Client: The target is a carboxypeptidase regulatory-like domain-containing protein from Pseudomonadota: MNTTAHLLLAAALLTAPAAFAHGPAFDCYLEGAGGVKCEAGFTDGSSAAGRTIQVRDSRGKVLLEGPVAADGSYRFQAPSGDYAVTFLGGDGHDATLQSFDITQ

The starting nanobody is: EVQLLESGGGEVQPGGSLRLSCAASGSTSSNSWMSWYRQAPGKQREWVSTISSRGATYYAESVKGRFTISRDNAKNTLYLQMSSLRAEDTAVYYCARYERLTGLGEENADYWGQGTLVTVKP

The two are predicted to dock like this:
Amino acid sequence: MNTTAHLLLAAALLTAPAAFAHGPAFDCYLEGAGGVKCEAGFTDGSSAAGRTIQVRDSRGKVLLEGPVAADGSYRFQAPSGDYAVTFLGGDGHDATLQSFDITQ
Amino acid sequence: EVQLLESGGGEVQPGGSLRLSCAASGSTSSNSWMSWYRQAPGKQREWVSTISSRGATYYAESVKGRFTISRDNAKNTLYLQMSSLRAEDTAVYYCARYERLTGLGEENADYWGQGTLVTVKP
Repeated sequence: MNTTAHLLLAAALLTAPAAFAHGPAFDCYLEGAGGVKCEAGFTDGSSAAGRTIQVRDSRGKVLLEGPVAADGSYRFQAPSGDYAVTFLGGDGHDATLQSFDITQ
Repeated sequence: EVQLLESGGGEVQPGGSLRLSCAASGSTSSNSWMSWYRQAPGKQREWVSTISSRGATYYAESVKGRFTISRDNAKNTLYLQMSSLRAEDTAVYYCARYERLTGLGEENADYWGQGTLVTVKP
């Protein structure tokens, strides 16, 4: 019965490749009237819907937090002063944009 | 209806350069993400690079440092500048356009071009 060797191979395949083609894609831009639209997805085709976006002030305090919507978007009103926007993609696939890089 | 038309493929020596273009017609330029894929003979299509609507760029590890994706929104055109080409880069290159960001994989692209062949001579 050769099932033992197949079980070991299956276990190795299960530990394989979290890094395999799975990277974040994250960008934000100004929509006017103080609005910011962010867009998030993963390059392997998996959805970013439900993953968390955080908006932090210059001291790191979370000002706003919410999920990526089903269409891959997250919108918020820009806070006063400098801020950063972080996409929490999981498994080391986080991405951050600084407010001074968020343009039209 | 959006059409995507790739061009710029051809034969090149190892270490050489090519610039691919993908012209879009029938769309406004603003809020779509676009990607390049490639398919070598006998292989599955693989992701190469993605650019956001605003111009943020993402690359497969196999092409980082050698390929540059860019776009010209006034011309509705996507580019792939390929440098330091190797035999394993031989493939048909396809551009893809996404209307929604539910995922950026091959299955979620809404429009595809016909492809342009790149051959890196052995």

Consultant: All structures and effects on binding here are computed estimates, untested by experiment.

Client: The first candidate is p.Trp33Lys, numbering sequentially along each chain. In CDR1, Trp33 lies against target Ala25, Phe26, Asp27 and Glu39, and hydrogen-bonds to that glutamate. Were the binder to carry lysine, how would it fare?

Consultant: Likely far worse than the template, meaning the best design so far. No reliable binding pose emerges. Lysine could complement the nearby acids, but probably cannot replace the broad indole surface.

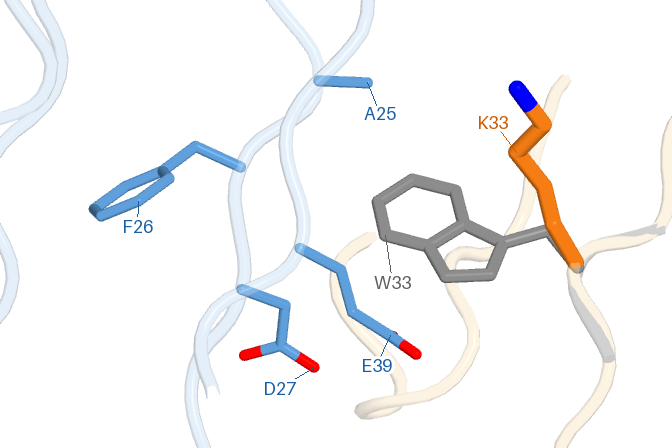
Substitution p.Trp33Lys is laid onto the earlier pose, with the old side chain gray, the new one orange and target Ala25, Phe26, Asp27 and Glu39 blue. Here and below, any dashes link polar atoms that lie close in one sampled model; the discussion ignores those that don't recur across predictions.

Client: In CDR3, Leu101 touches target Glu39 and shares a backbone hydrogen bond with target Asp71. Does p.Leu101Phe leave binding intact?

Consultant: Yes, and it is predicted to improve it, so this becomes the template. Phenylalanine covers target Glu39, Ala40, Gly41 and Gly72, where small residues plausibly let a flat ring settle close. Binder Arg54 also reaches target Gln104. The gain comes despite lost polar contacts, including those from binder Ser53 to target Glu39 and binder Arg54 to target Asp27 and Cys28.

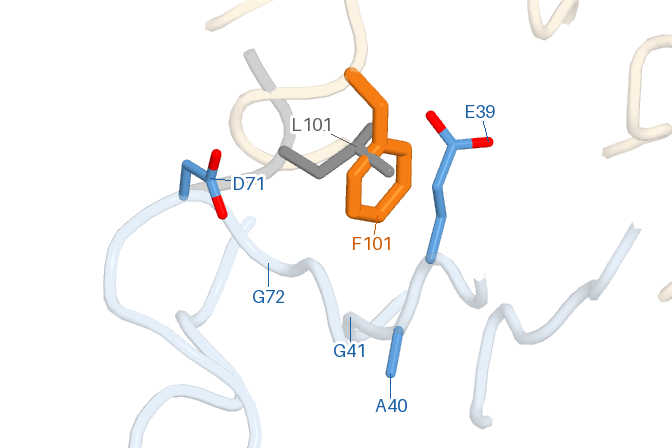
Substitution p.Leu101Phe is shown with target Glu39, Ala40, Gly41, Asp71 and Gly72.

Client: Hypothetically, would p.Phe101Gly, taking the ring off that same patch, make binding worse or better?

Consultant: Far worse, by prediction. The binder cannot be placed with confidence. Glycine offers no side chain for packing and may also loosen the loop.

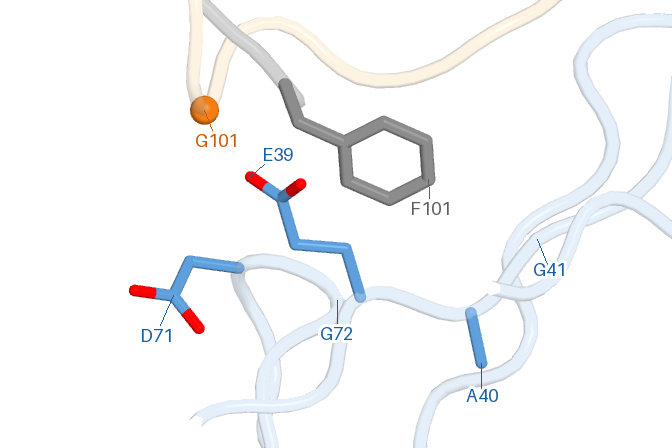
Substitution p.Phe101Gly is laid onto the earlier pose beside target Glu39, Ala40, Gly41, Asp71 and Gly72.

Client: Gly105 in CDR3 just grazes target Thr43, Asp44 and Gly45. What's p.Gly105Ser likely to do to binding?

Consultant: Likely nothing much, so the template stays. Serine only brushes target Gly45, while contacts elsewhere come and go. A small side chain seems tolerable at this edge.

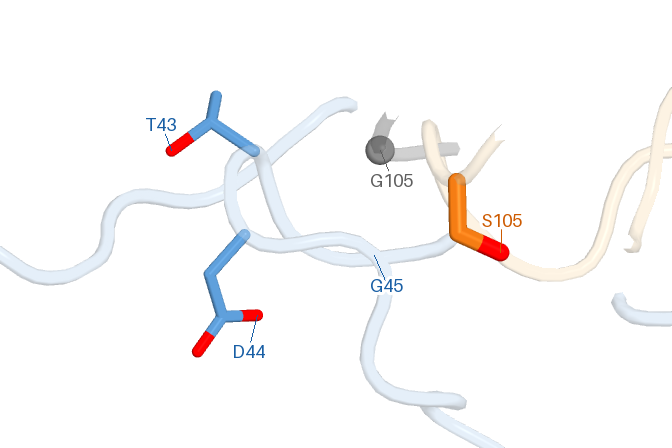
Substitution p.Gly105Ser appears beside target Thr43, Asp44 and Gly45.

Client: Asn31 in CDR1 rests on target Tyr29. How would a candidate carrying p.Asn31Val fare?

Consultant: Likely on par with the template, and it is not kept. Valine meets the same tyrosine, which suggests that this contact does not need the amide.

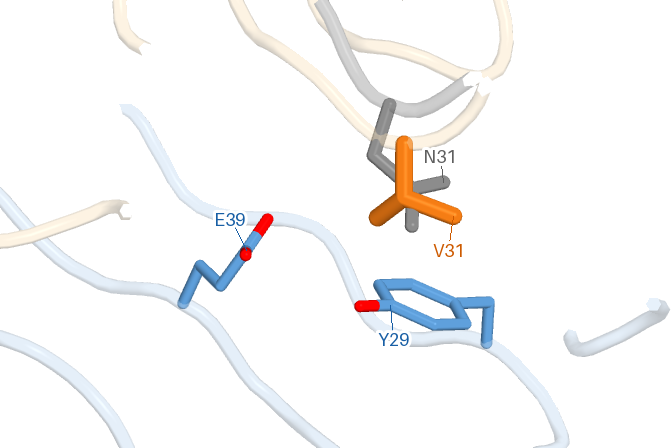
Substitution p.Asn31Val is shown with target Tyr29 and Glu39.

Client: Binder Trp33 now covers target Ala25, Phe26 and Asp27, still hydrogen-bonding to Glu39. Does p.Trp33Phe leave binding intact?

Consultant: No, it severely impairs predicted binding, leaving no dependable pose. Phenylalanine is smaller and lacks the indole NH. Taken with lysine, this suggests the site needs tryptophan's combination of shape and hydrogen-bond donor.

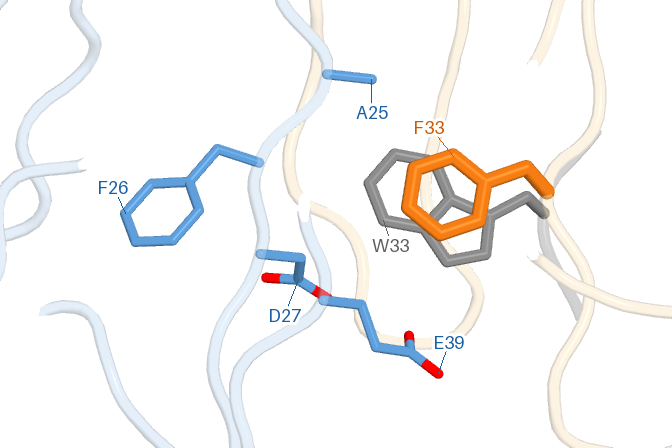
Substitution p.Trp33Phe appears with target Ala25, Phe26, Asp27 and Glu39.

Client: Ser52 in CDR2 sits against target Asp27 and hydrogen-bonds to it. Would p.Ser52Lys make this a worse binder or a better one?

Consultant: Worse, in the model. Lysine still touches target Asp27 and forms a salt bridge with target Glu39, but the hydrogen bond goes and the pose shifts. The long chain probably fits poorly where serine sits snugly.

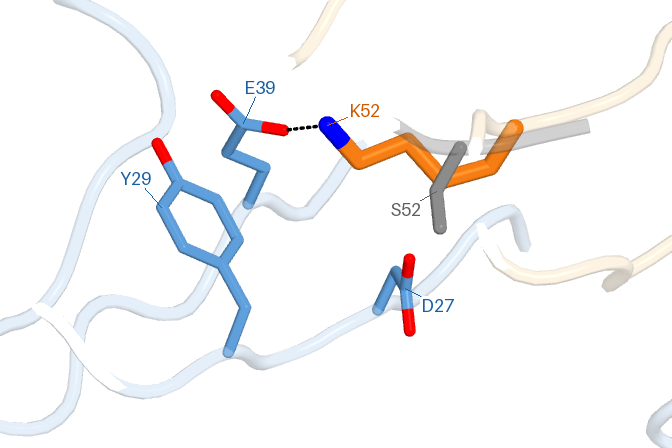
Substitution p.Ser52Lys is shown with target Asp27, Tyr29 and Glu39.

Client: Tyr58 in CDR2 contacts target Pro24 and Ala25 and hydrogen-bonds to the backbone of target Phe26. What's p.Tyr58His likely to do to binding?

Consultant: Likely enhance it greatly, and it joins Phe101 in the template. Histidine keeps the hydrogen bond and lies against target Ala25 and Phe26. The shorter polar ring may reach that backbone with a more comfortable geometry.

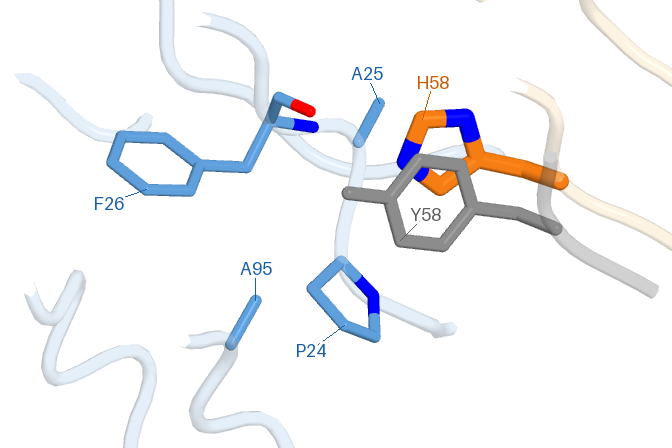
Substitution p.Tyr58His appears with target Pro24, Ala25, Phe26 and Ala95.

Client: Binder Phe101 still spans target Glu39, Ala40, Gly41 and Gly72. Were this template to carry the reversion p.Phe101Leu, how would it fare?

Consultant: Likely about the same, so Phe101 stays. Leucine touches only target Glu39, but binder Leu104 gains contact with target Gly41 and a backbone hydrogen bond to target Phe42, which may compensate.

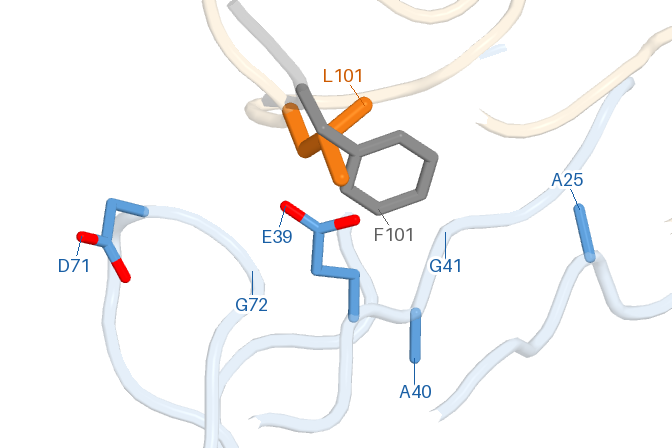
Substitution p.Phe101Leu is shown with target Ala25, Glu39, Ala40, Gly41, Asp71 and Gly72.

Client: Binder His58 touches target Ala25 and Phe26, bonding to the latter's backbone. Does p.His58Phe leave binding intact?

Consultant: No, it is expected to impair binding. Phenylalanine retains only the contact with target Ala25. Unlike histidine and tyrosine, it has no polar group for the hydrogen bond, the probable cause.

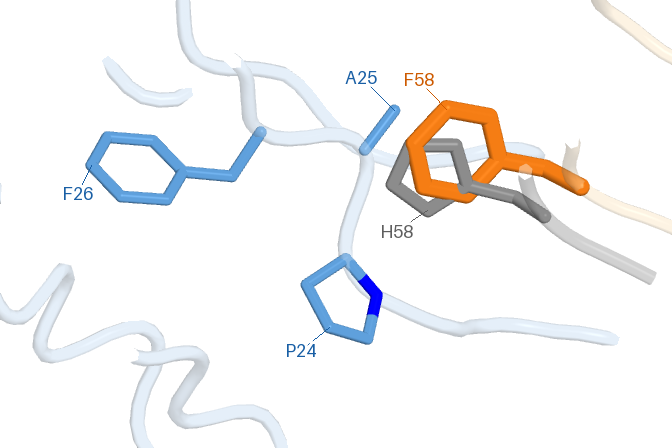
Substitution p.His58Phe appears beside target Pro24, Ala25 and Phe26.

Client: Arg54 in CDR2 now leans on target Tyr29. Hypothetically, would p.Arg54Gln make binding worse or better?

Consultant: Far worse, as modelled. Glutamine still touches the tyrosine, while CDR3 gains some contacts and binder Phe101 loses target Gly72. Those changes do not clearly explain the drop; losing positive charge near target Asp27 might.

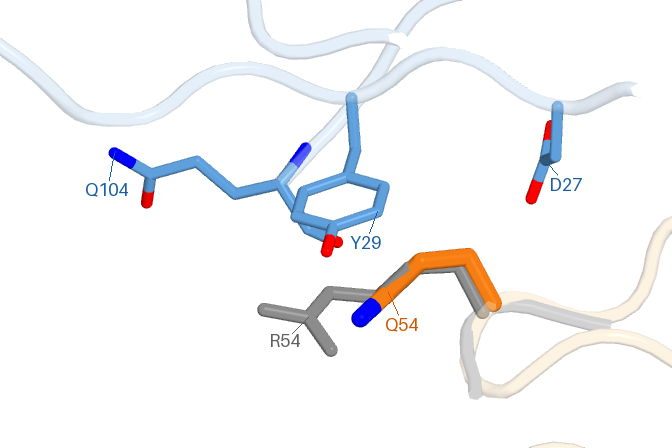
Substitution p.Arg54Gln is shown with target Asp27, Tyr29 and Gln104.

Client: And what's p.Arg54Val, at that same contact with target Tyr29, likely to do to binding?

Consultant: Likely diminish it sharply. This candidate has no convincing pose. Short, branched valine lacks both arginine's reach and its charge, and either could matter.

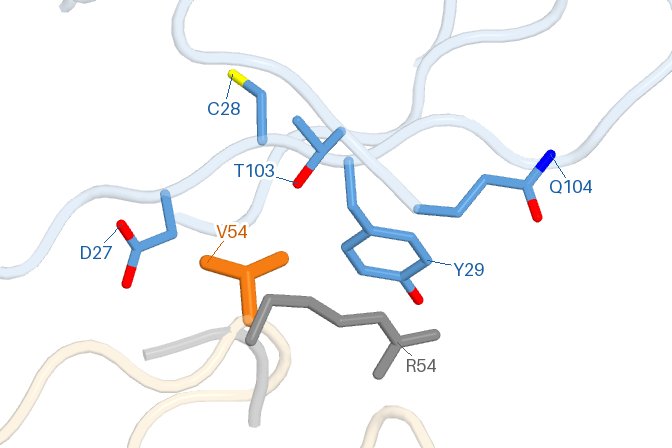
Substitution p.Arg54Val appears with target Asp27, Cys28, Tyr29, Thr103 and Gln104.

Client: Binder Gly105 skims target Thr43, Asp44 and Gly45. Were the binder to carry p.Gly105Pro, how would it fare?

Consultant: Likely far worse than the template. Proline presses on target Gly45, and binder Trp47 and His58 pick up target Gly23 and Pro24, respectively. Added contacts do not account for a loss. Since serine is tolerated, proline's constrained backbone may be what disturbs the loop.

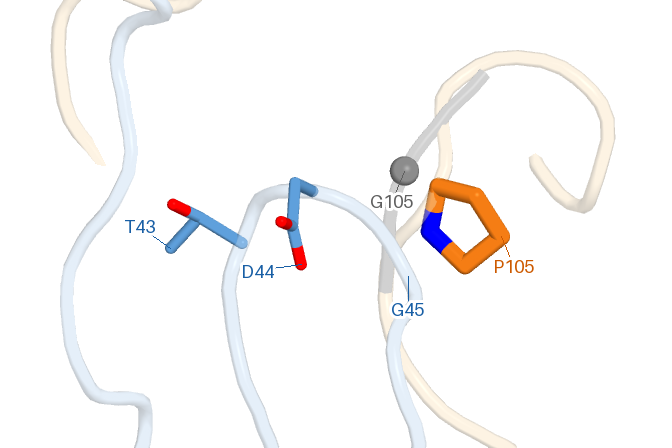
Substitution p.Gly105Pro is shown beside target Thr43, Asp44 and Gly45.

Client: Arg100 in CDR3 has no consistent contact with the target. Does p.Arg100Glu leave binding intact?

Consultant: Yes, and it greatly improves predicted binding, so Glu100 enters the template alongside His58 and Phe101. Glutamate makes no lasting contact either, while binder His58 stops packing against target Phe26 and binder Phe101 against target Gly41. The contacts leave this gain unexplained. An effect on the loop's preferred shape is one possibility.

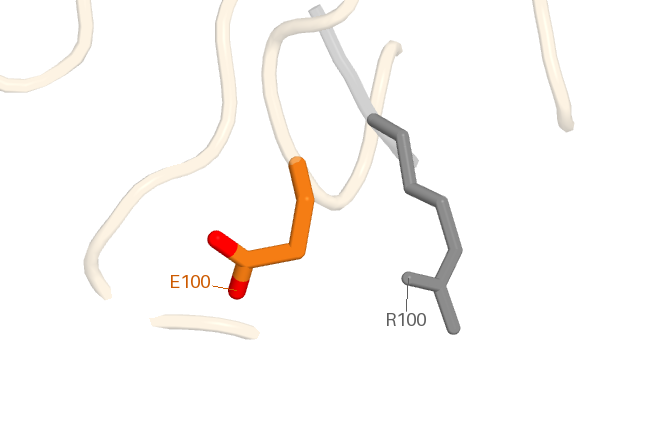
Substitution p.Arg100Glu is shown with no target residue near enough to draw.

Client: Binder Arg54 still rests on target Tyr29. Would p.Arg54Leu make this template worse at binding or better?

Consultant: Much worse, the prediction says. Leucine keeps target Tyr29 and adds Gln104, so packing alone seems insufficient. Like glutamine and valine, it removes a positive charge facing an acidic target.

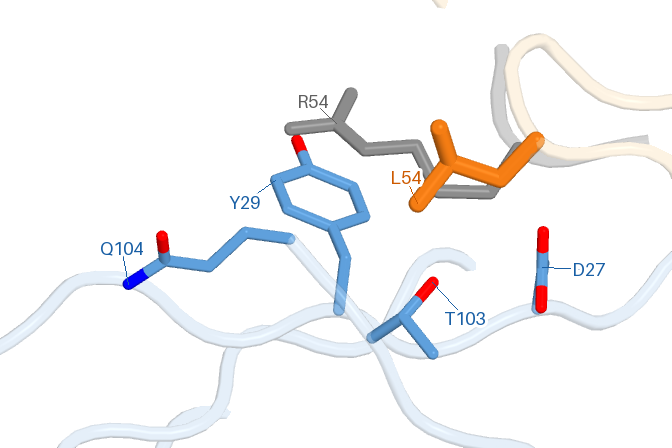
Substitution p.Arg54Leu appears with target Asp27, Tyr29, Thr103 and Gln104.

Client: With Glu100 beside it, binder Phe101 covers target Glu39, Ala40 and Gly72. What's p.Phe101Leu likely to do to binding here?

Consultant: Likely diminish it greatly. Leucine again touches only target Glu39, and binder Leu104 again gains target Gly41 and Phe42. The same substitution is neutral beside binder Arg100, so the ring's value appears to depend on its neighbour, though the contacts do not show why.

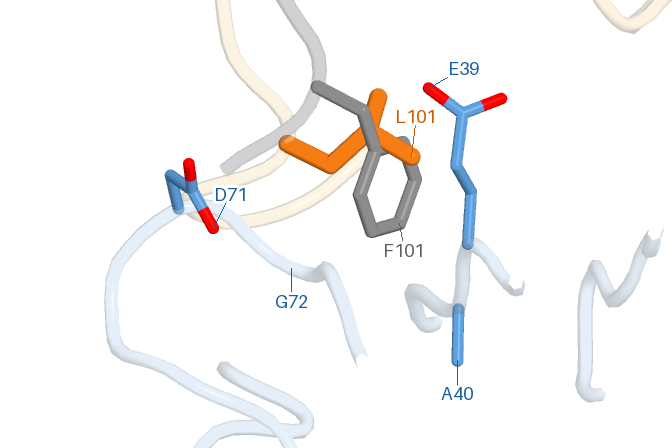
Substitution p.Phe101Leu is shown with the old binder laid onto the new pose, beside target Glu39, Ala40, Asp71 and Gly72.

Client: Ser53 in CDR2 makes only glancing contact with target Tyr29. How would a candidate with p.Ser53Asp fare?

Consultant: Likely far worse than the template. Aspartate finds no stable partner on the target. It may be repelled by the surface bearing target Asp27 and Glu39, which would fit the apparent preference for positive charge at binder position 54.

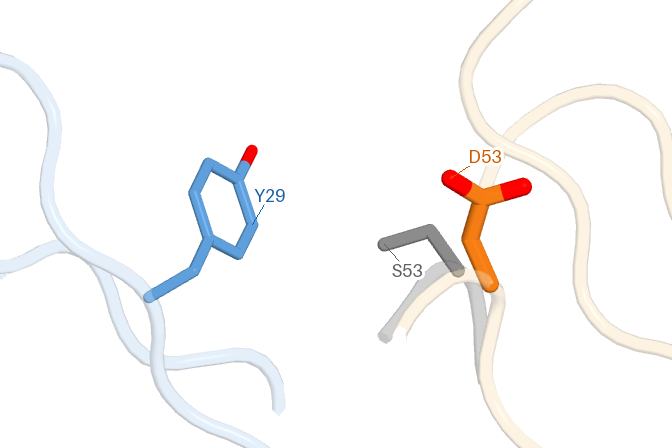
Substitution p.Ser53Asp appears beside target Tyr29.

Client: Binder Gly105 still lightly brushes target Thr43, Asp44 and Gly45. Does p.Gly105Pro leave binding intact with Glu100 in the template?

Consultant: No, computed binding is again badly impaired. Proline meets target Gly45, binder His58 gains packing and a hydrogen bond with target Pro24, and binder Arg54 reaches target Gln104. Backbone strain remains a plausible cost that outweighs these additions.

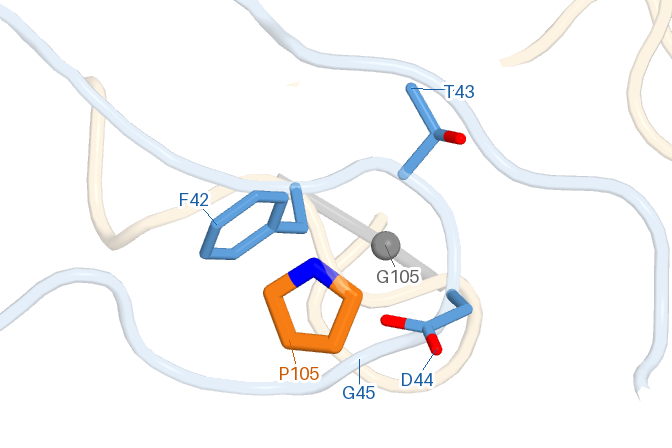
Substitution p.Gly105Pro is shown with target Phe42, Thr43, Asp44 and Gly45.

Client: Binder Ser52 retains its packing and hydrogen bond with target Asp27. Hypothetically, would p.Ser52Asn make binding worse or better?

Consultant: Far worse, by prediction. Asparagine hydrogen-bonds to that aspartate but no longer nestles against it, and binder Trp33 loses target Phe26. New polar contacts from binder Arg54 to target Asp27 and Thr103 do not rescue it. As with lysine, extra bulk probably upsets a close fit.

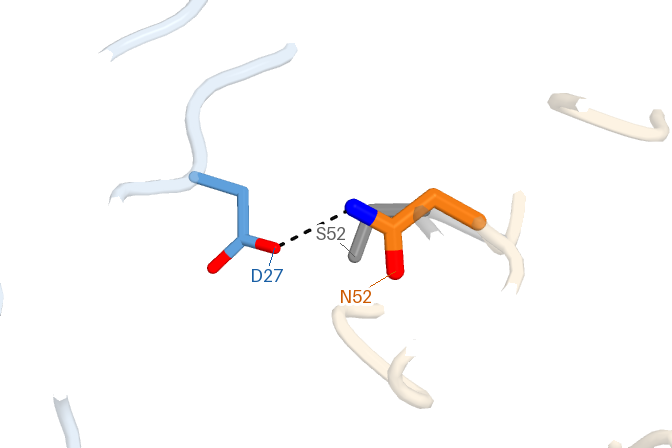
Substitution p.Ser52Asn appears beside target Asp27.

Client: Which design comes out best overall?

Consultant: The one carrying p.Tyr58His, p.Arg100Glu and p.Leu101Phe. It is predicted to bind far better than the start, with a confidently modelled interface. Its sequence is: EVQLLESGGGEVQPGGSLRLSCAASGSTSSNSWMSWYRQAPGKQREWVSTISSRGATHYAESVKGRFTISRDNAKNTLYLQMSSLRAEDTAVYYCARYEEFTGLGEENADYWGQGTLVTVKP

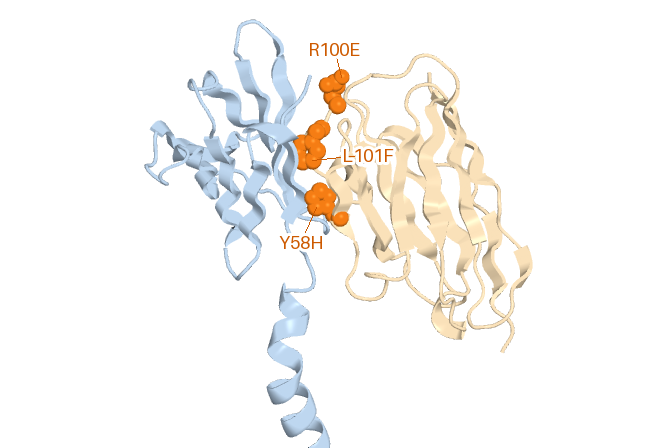
The whole final complex shows the target in pale blue, the binder in pale orange and the side chains that differ from the start as orange spheres.

Client: What does this target want from a binder?

Consultant: The predictions favor rings laid against its strands. Binder Trp33 covers target Ala25 to Asp27 while hydrogen-bonding to Glu39. Binder position 58 does best with histidine, a compact ring that can bond to the backbone of target Phe26. Binder Phe101 covers target Glu39, Ala40 and Gly72. Around these, binder Trp47 in the framework touches target Thr43 and binder Ala56 touches target Asp27, though neither is varied.

Near the target's Asp27 and Tyr29, the predictions favor a small hydrogen-bonding serine at binder position 52 and a long, positive arginine at 54. They also favor glutamate over arginine at binder position 100, without direct contact, so charge preferences appear to be local.

In the binder, they argue against lysine or phenylalanine at 33, bulk at 52, aspartate at 53, neutral replacements at 54, a nonpolar ring at 58, shrinking 101 and proline at 105. Several of those substitutions add contacts and still weaken predicted binding, so fit, charge and backbone freedom seem to matter more than extra contacts.